# Edits to a nanobody against a 4'-phosphopantetheinyl transferase family protein

The target is a 4'-phosphopantetheinyl transferase family protein from Micrococcaceae, and the binder is a nanobody, numbered sequentially along the chain shown.

Target sequence: MTIVHWAVAAPPDEAELALLTAAELRRLSRLRMTGDRARFATATVLTKRAVAAELGIEPRSVELDRRCEHCGADHGRPRVPGSGLHLSIAHAGDVAGVAITRAGRIGLDVEPEAGGGVRDVAAQLLGDGERAATPADLLRYWVRKEALVKATGDGIGIGLRDVVVSAPQEPPRLISYLGRHLRARTVDLACRAGYLASVAVLTDHEVLVREEWSTR

Starting nanobody sequence: QVQLQESGGGLVQAGGSLRLSCAASGRIYRINSMGWYRQAPGKERELVATISILGRKDYADSVRGRFTIARDNAKNTVYLQMNSLNPEDTAVYYCNAQVKYRALDYELDYWGQGTQVTVSS

Folding the sequences together gives this model.
């Protein structure tokens, strides 16, 4: 079972602040934009609650390892070492999400349909056989490919053109990854109206995905 | 390595305008976010505005409606149009870019050396 938890980003209340470590509180205090603070706090609380549910422990006992695997600085993907859990966090606009599974490495991406700009990256996005009729088609390619690349952890600098996926109107499928076969499953997510989202899991098994919305 | 070069700072009278530019150069795979921070004497550095690769913009409340951020993805360049400047906007302005090292969920921050903006009354 793969679960994607969503929440509306909101300023944290006292109970939510109690779940943050000293390091997380310091990072929160350094964020100047209200939207950035809301997204960080919401995503962190959501992740701790999701991990706590999977491990059968209290949310305040969850410790997320955010160290970068390459440089050691505190900007890496969140992990829970030794748990067997794979995580991916995404947020955009007024939503935050965490995808959690035991099935393999996972990548989550979400973007609002409004805001524009996706046409500006079309040349770096579409491979030779991929066609997009609308900005929404382009954004569907973007979130599917971003989720896949987040799952693998490869560098995006070689271009999303080389991550070839099925057309937006077709069931999501990875066709070719950097010119090779990769065992992966992709799923389009509902999230909420006005957003496109996708999750990818590095596995050759069927992936059953459940989306859940947190009330807080 | 990635380097950020700011330009466009200077001295301007209250009510005036300035346009800051910042170009990123080097081996750049992807820049997820570009933005501007500022630091006035005796104060902490604060975020002014950000723009994502997909064009999503966020502004500090103190500059909303007066400053406009824009980005040219082909040139890896971010701009800050500053209108209706007042003396409280006087600060060193720093360009920031959040560059993904690989397709991991983390970004590396790169900073410019800063450009002085001085608004006289």
């Amino acid at each position: 079972m793969t679960i994607v938890h969503w929440a509306v980003a909101a300023p944290p209340d006292e109970a939510e602040l109690a779940l943050l470590t000293a390091a997380e509180l310091r990072r929160l205090s350094r964020l100047r934009m209200t939207g950035d603070r809301a997204r960080f706090a919401t995503a962190t609380v959501l992740t701790k609650r999701a991990v706590a549910a999977e491990l059968g422990i209290e949310p305040r006992s969850v410790e997320l390892d955010r160290r970068c695997e390459h440089c050691g600085a505190d900007h890496g993907r969140p992990r829970v070492p030794g748990s067997g859990l794979h995580l991916s966090i995404a947020h955009a606009g007024d939503v935050a999400g965490v995808a959690i599974t035991r099935a393999g490495r996972i990548g989550l991406d979400v973007e609002p349909e409004a805001g524009g700009g996706v046409r500006d990256v079309a040349a770096q996005l579409l491979g030779d056989g991929e066609r997009a009729a609308t900005p929404a088609d382009l954004l569907r390619y973007w979130v599917r490919k971003e989720a896949l690349v987040k799952a693998t952890g490869d560098g995006i600098g070689i271009g999303l053109r080389d991550v070839v996926v099925s057309a937006p109107q077709e069931p999501p499928r990875l066709i070719s990854y950097l010119g090779r076969h990769l065992r992966a499953r992709t799923v389009d997510l509902a999230c909420r109206a006005g957003y496109l989202a996708s999750v990818a899991v590095l596995t050759d098994h069927e992936v059953l995905v459940r989306e859940e919305w947190s009330t807080r | 390595q990635v380097q950020l070069q700011e330009s466009g700072g200077g001295l301007v009278q209250a009510g005036g305008s300035l346009r800051l530019s910042c170009a990123a150069s080097g081996r750049i795979y992807r820049i997820n976010s570009m933005g501007w921070y500022r630091q006035a004497p005796g104060k902490e550095r604060e975020l002014v505005a950000t723009i994502s690769i997909l064009g999503r913009k966020d502004y500090a409340d103190s500059v909303r409606g007066r400053f406009t951020i824009a980005r040219d993805n082909a040139k890896n360049t971010v701009y800050l149009q500053m209108n209706s400047l007042n003396p409280e906007d006087t600060a060193v302005y720093y360009c920031n870019a959040q560059v993904k090292y690989r397709a991991l969920d983390y970004e590396l921050d790169y900073w410019g050396q800063g450009t002085q903006v001085t608004v006289s009354s």

Every structure and binding outcome here is computed, not measured in an experiment.

## Y29→G with A103→G

What happens when Y29 in CDR1 and A103 in CDR3 both become glycine?

Prediction: the modelled interaction is essentially unchanged, and the starting design stays the current lead. Y29 has no steady target contact, and G29 only grazes target I156. A103 touches target V149 and G153 and pairs backbone to backbone with target D154; G103 pairs with target R77 instead. Binder R102 gains a salt bridge with target D154, so losses and gains may roughly cancel.

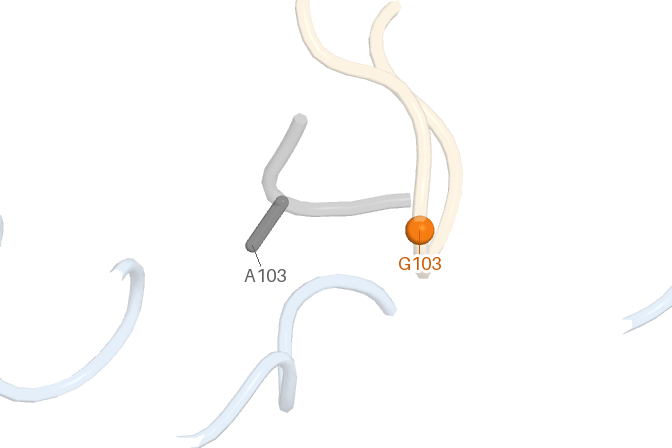
Close-up of A103→G, old side chain gray and new one orange, with the old binder laid onto the new pose; target residues would be blue, but none is close enough to be drawn. Dashes in these pictures mark polar contacts in a single prediction; some don't hold up in repeat predictions, and the text doesn't count them.

## I53→L with Y101→T

How does the design respond to I53→L in CDR2 together with Y101→T in CDR3?

Prediction: the pair is disfavored by the calculation, and neither edit is kept. I53 sits against target W142, while Y101 has no steady contact. The variant yields no trustworthy placement, so its new contacts can't be read. Losing a good fit at W142 is a possible cause, but the edits are not separated.

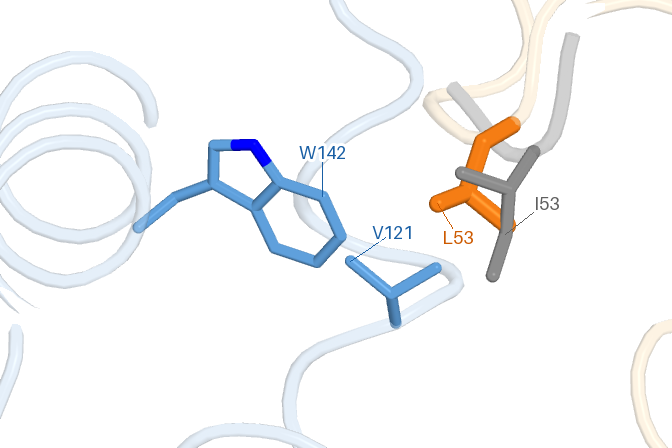
Close-up of I53→L, with target V121 and W142.

## R30→Y with I53→V

Can CDR1 take R30→Y while CDR2 takes I53→V?

Prediction: the modelled interaction gets weaker, and the current lead stands. R30 lies on target W142 and forms a salt bridge with target E146; I53 also meets W142. No reliable pose emerges for the variant. Tyrosine has no positive charge to offer E146, which probably hurts, though I53→V may contribute.

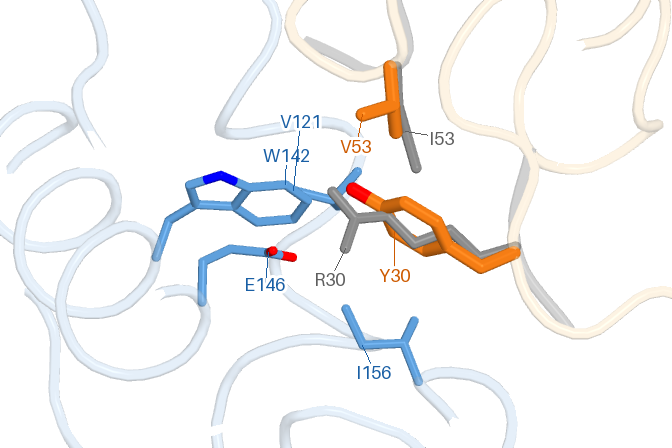
Close-up of R30→Y and I53→V, the variant laid onto the earlier design's pose, with target V121, W142, E146 and I156.

## Y101→S

What does Y101→S, alone in CDR3, do?

Prediction: no real change, so the edit is not carried forward. Y101 makes no steady contact in this design, and S101 merely brushes target G155. Binder L104 picks up target V149. With so little resting on Y101 here, there is probably little to lose.

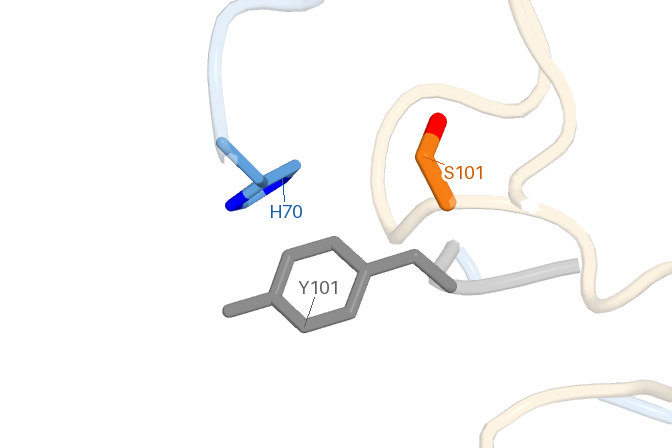
Close-up of Y101→S, with target H70.

## L54→Y

Does a larger, aromatic side chain suit position 54 in CDR2?

Prediction: L54→Y is disfavored by the calculation, and leucine remains. L54 nestles against target E111, V118 and W142, but the variant gives no dependable pose. This edit stands alone, so the loss belongs to it; the bulkier ring may not fit where leucine does.

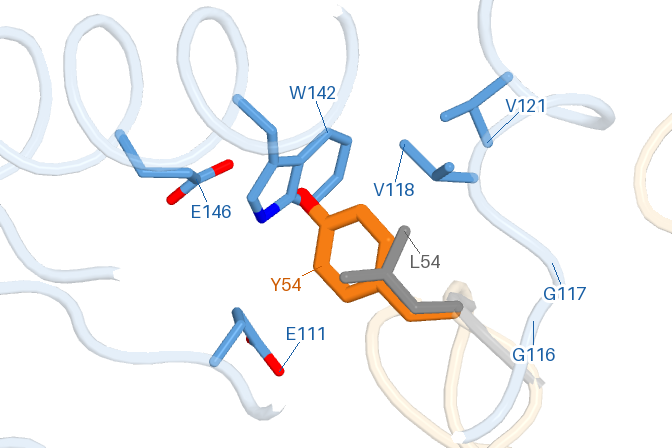
Close-up of L54→Y, the variant laid onto the earlier design's pose, with target E111, G116, G117, V118, V121, W142 and E146.

## V99→I with L104→S

Two CDR3 residues change at once, V99→I and L104→S. Is the variant stronger or weaker?

Prediction: the modelled interaction gets much stronger, and both edits enter the current lead. Residue 99 has no steady target contact before or after. L104 touches target G153, whereas S104 meets target R77 and K150. Y29 now reaches target G155, and R102 hydrogen-bonds to target H70. A small polar side chain may suit this basic patch better than a greasy one, although the pair is never split.

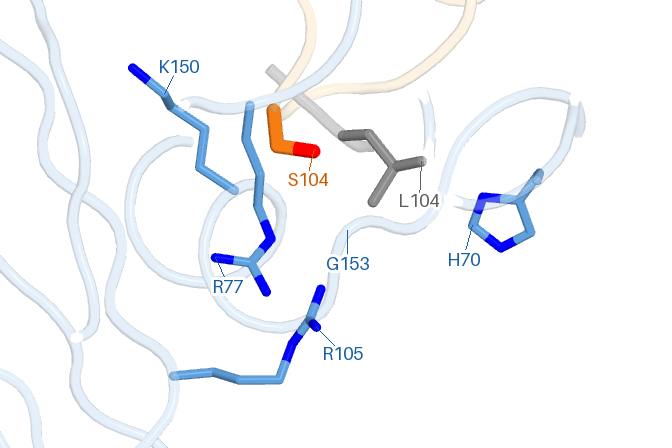
Close-up of L104→S, with target H70, R77, R105, K150 and G153.

## Y101→L

In the new lead, can leucine replace Y101?

Prediction: Y101→L makes the modelled interaction weaker, and Y101 stays. Both side chains rest on target H75. R102 gains a hydrogen bond to the backbone of target G153, but S104 loses target K150. Leucine lacks the aromatic ring that tyrosine can set against histidine, a plausible reason for the drop.

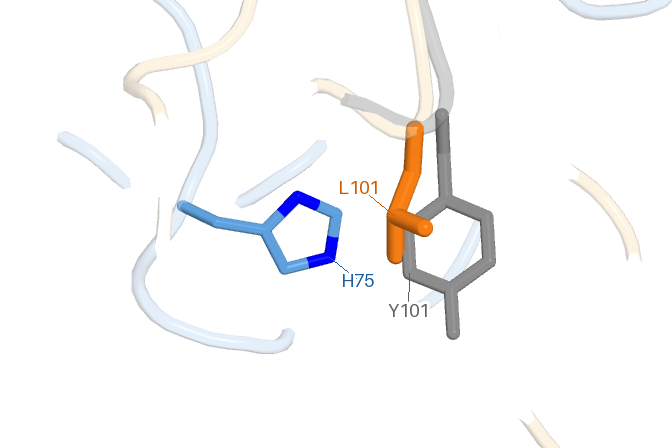
Close-up of Y101→L, with target H75.

## L54→P with D105→Y

What follows from L54→P in CDR2 and D105→Y in CDR3?

Prediction: the pair is strongly disfavored by the calculation, and the current lead is unchanged. L54 covers target E111, V118 and W142 and pairs by backbone with target G117; D105 contacts and hydrogen-bonds to target H75. The variant has no credible pose. Proline cannot donate a backbone hydrogen bond, which may matter at position 54, but the share of each edit is unknown.

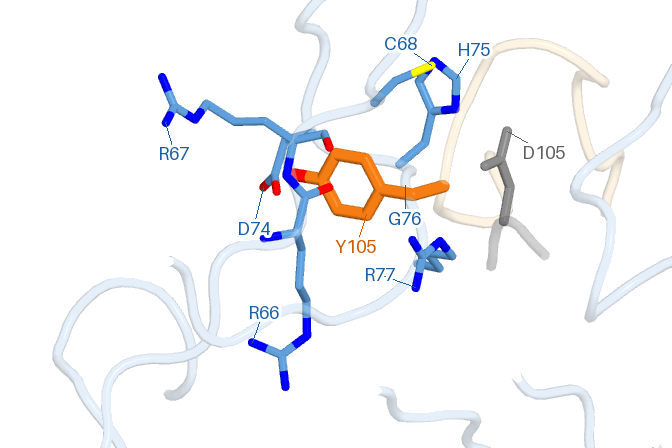
Close-up of D105→Y, the variant laid onto the earlier design's pose, with target R66, R67, C68, D74, H75, G76 and R77.

## L54→V with Y101→W

Are L54→V and Y101→W, each swapping like for like, tolerated together?

Prediction: the modelled interaction becomes far weaker, and neither edit is kept. L54 still holds target E111, V118 and W142, and Y101 still lies on target H75; the variant settles into no clear pose. Valine is shorter than leucine and may fill the site less well, but tryptophan's part can't be ruled out.

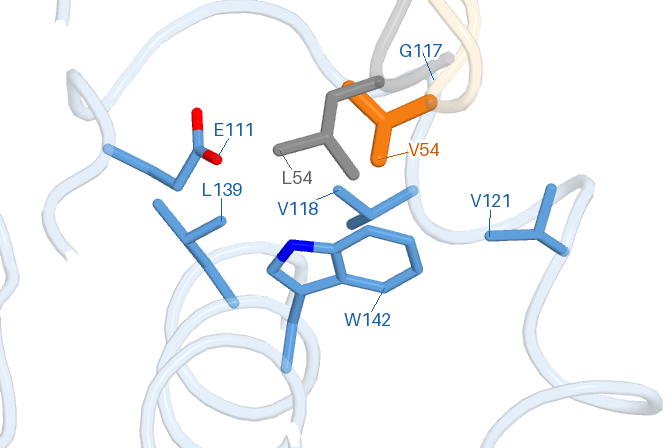
Close-up of L54→V, with target E111, G117, V118, V121, L139 and W142.

## A103→E

Near the tip of CDR3, what does A103→E bring?

Prediction: it is disfavored by the calculation, so alanine stays. A103 touches target V149 and K150 and pairs by backbone with target D154. E103 moves to target R77 and G153, and the whole pose shifts. R102 gains a salt bridge with target E146, yet Y29 loses its hydrogen bond to that same residue. The larger, charged side chain may not fit without displacing the binder.

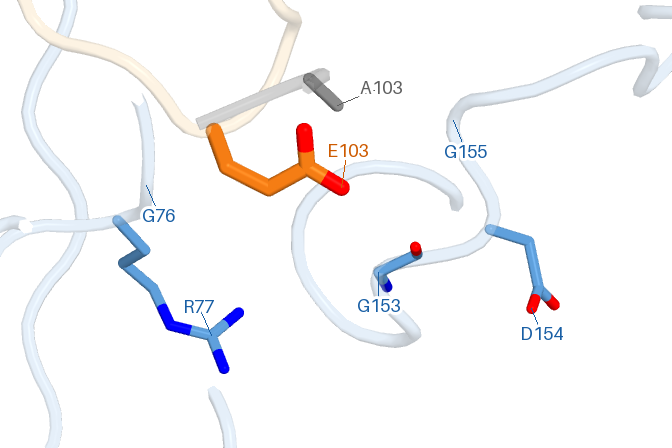
Close-up of A103→E, the old binder laid onto the new pose, with target G76, R77, G153, D154 and G155.

## R102→P with L108→D

How does CDR3 fare with R102→P and L108→D?

Prediction: the modelled interaction gets stronger, and both edits join the current lead. R102 hydrogen-bonds to target H70 and touches G155; P102 lies along target G153, D154 and G155. L108 rests on target H75, while D108 forms a salt bridge with target R27. D105 also gains a salt bridge with target R66, though Y29 loses its hydrogen bond to target E146. Added negative charge facing arginine likely helps, but the edits are not tested apart.

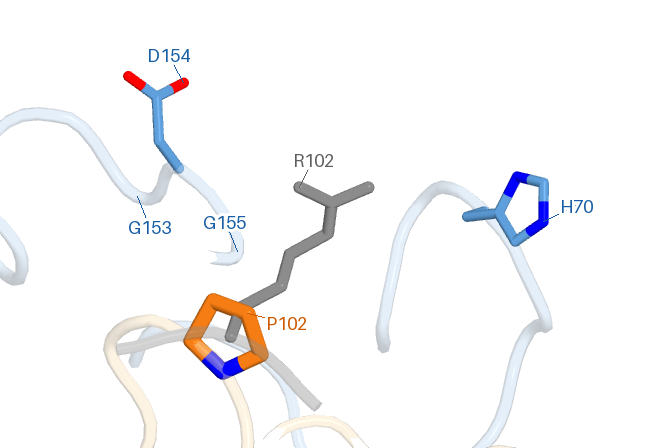
Close-up of R102→P, with target H70, G153, D154 and G155.

## E107→T

Next door to D108, what does E107→T do on its own?

Prediction: it is favored by the calculation and is carried forward. E107 only grazes target L31. At T107 the backbone, not the side chain, hydrogen-bonds to target R27. Elsewhere, R30 gains a hydrogen bond to the backbone of target G157, and Y106 trades its bond to target R27 for one to target R66. Glutamate's charge has no evident partner here, so losing it may cost little.

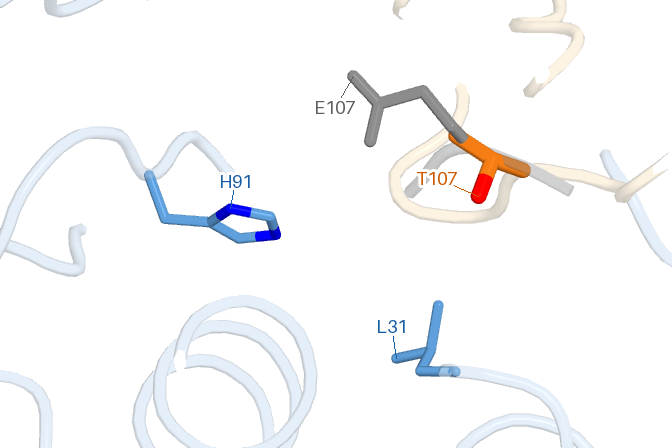
Close-up of E107→T, with target L31 and H91.

## T107→I with D109→R

Would T107→I and D109→R, late in CDR3, add anything?

Prediction: the modelled interaction gets weaker, and the current lead keeps T107 and D109. I107 retains the backbone hydrogen bond to target R27. D109 sits lightly by target R30, while R109 gains target M33 and a salt bridge with target D36. P102 loses target G155. These contacts don't clearly explain the decline.

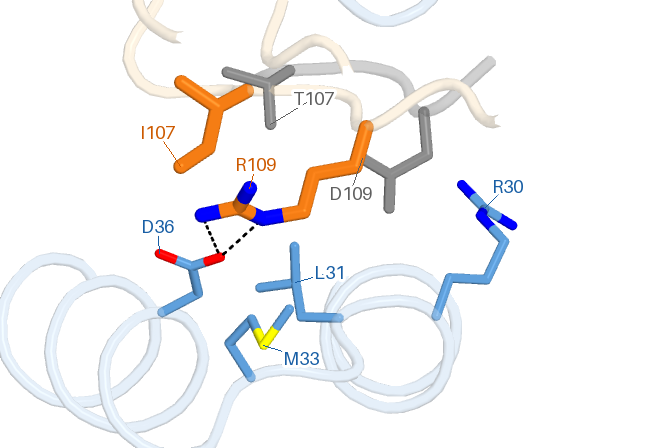
Close-up of T107→I and D109→R, with target R30, L31, M33 and D36.

## P102→Y with Y106→G

What if CDR3 gains a tyrosine through P102→Y and loses one through Y106→G?

Prediction: the variant is strongly disfavored by the calculation, and both edits are dropped. P102 meets target G155; Y102 meets V149 instead. Y106 spans target R27, F40, R66, D74 and H75 and hydrogen-bonds to R66, whereas G106 just skims R27. Removing that broad aromatic side chain probably accounts for much of the damage, though P102→Y is not cleared.

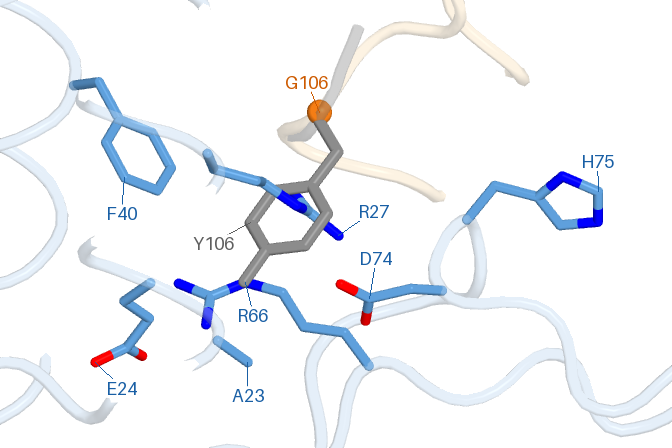
Close-up of Y106→G, with target A23, E24, R27, F40, R66, D74 and H75.

## R56→F with D108→W

Two charged residues become aromatic: R56→F in CDR2 and D108→W in CDR3. What is the effect?

Prediction: the modelled interaction weakens, and the current lead holds. R56 forms a salt bridge with target E111 and hydrogen bonds to the backbone of target P112 and A114; F56 keeps only contacts with A114 and G115. D108 has a salt bridge with target R27, which W108 merely touches. Two lost charge pairs are a likely reason, in unknown proportion.

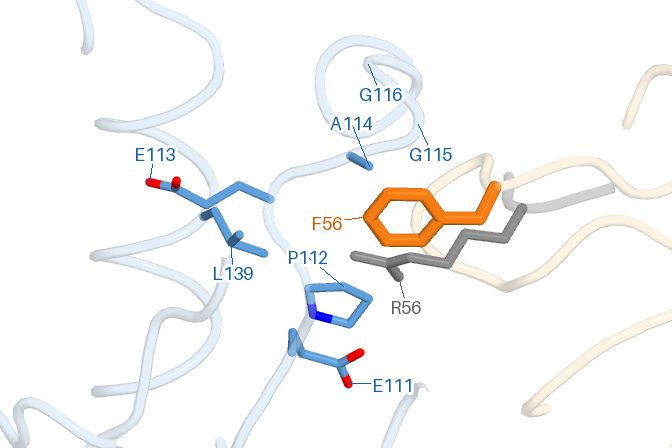
Close-up of R56→F, with target E111, P112, E113, A114, G115, G116 and L139.

## R30→T with L54→D

Finally, what do R30→T in CDR1 and L54→D in CDR2 do together?

Prediction: the modelled interaction gets far weaker, and neither edit is adopted. R30 has a salt bridge with target E146 and a hydrogen bond to the backbone of G157; T30 only touches I156. L54 loses target E111, V118 and W142, leaving D54 faintly near V121. Putting a negative charge where leucine met a largely hydrophobic surface is probably costly, as is losing arginine's charge.

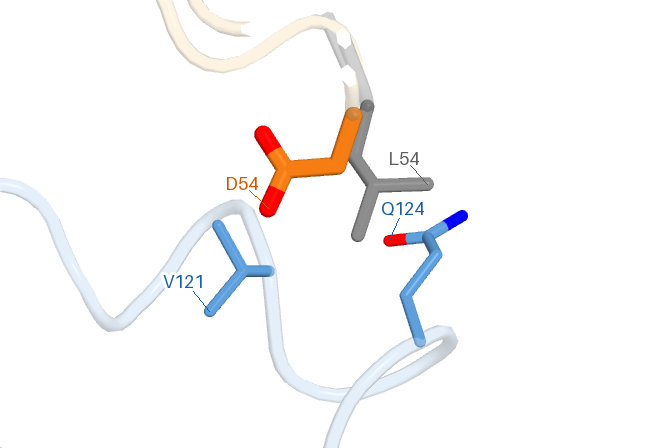
Close-up of L54→D, the old binder laid onto the new pose, with target V121 and Q124.

## The final design

The last lead is the overall best, with a modelled interaction far stronger than the start's. It carries V99→I, R102→P, L104→S, E107→T and L108→D.

Final nanobody sequence: QVQLQESGGGLVQAGGSLRLSCAASGRIYRINSMGWYRQAPGKERELVATISILGRKDYADSVRGRFTIARDNAKNTVYLQMNSLNPEDTAVYYCNAQIKYPASDYTDDYWGQGTQVTVSS

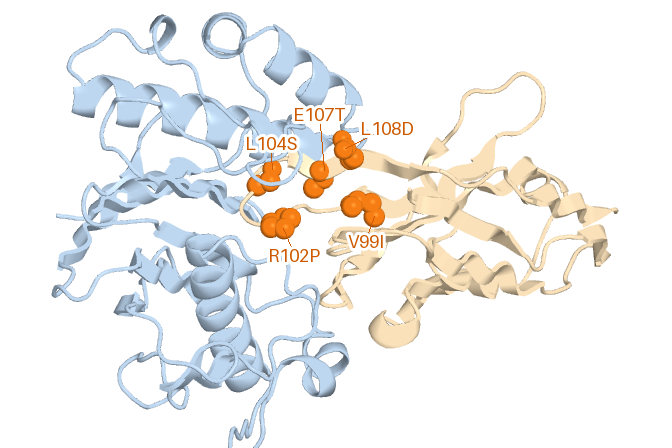
The whole final complex, target pale blue and binder pale orange, with the side chains that differ from the start as orange spheres.

## What this target wants from a binder

The predictions favor leucine at position 54, against target E111, V118 and W142. Tyrosine alone is disfavored there, and proline, valine and aspartate each appear in strongly disfavored pairs. Isoleucine at 53 looks worth keeping beside W142, though its edits never stand alone.

Charge should match charge. Arginine suits positions 30 and 56, facing target E146 and E111, while aspartate suits 105 and 108, facing target R66 and R27. The evidence at all four comes from paired edits.

In CDR3, a broad aromatic at 106 appears valuable, and Y101 is preferable to leucine once it rests on target H75. Small residues fit the tip: alanine at 103 rather than glutamate, and probably serine at 104. Proline at 102 and threonine at 107 belong to the favored design, with only the threonine tested alone.

Best avoided, on these predictions, are reshaping or charging position 54, stripping the charged residues that face opposite charges, and crowding the CDR3 tip. A new salt bridge is no guarantee either: both A103→E and the pair containing D109→R gain one and still come out weaker.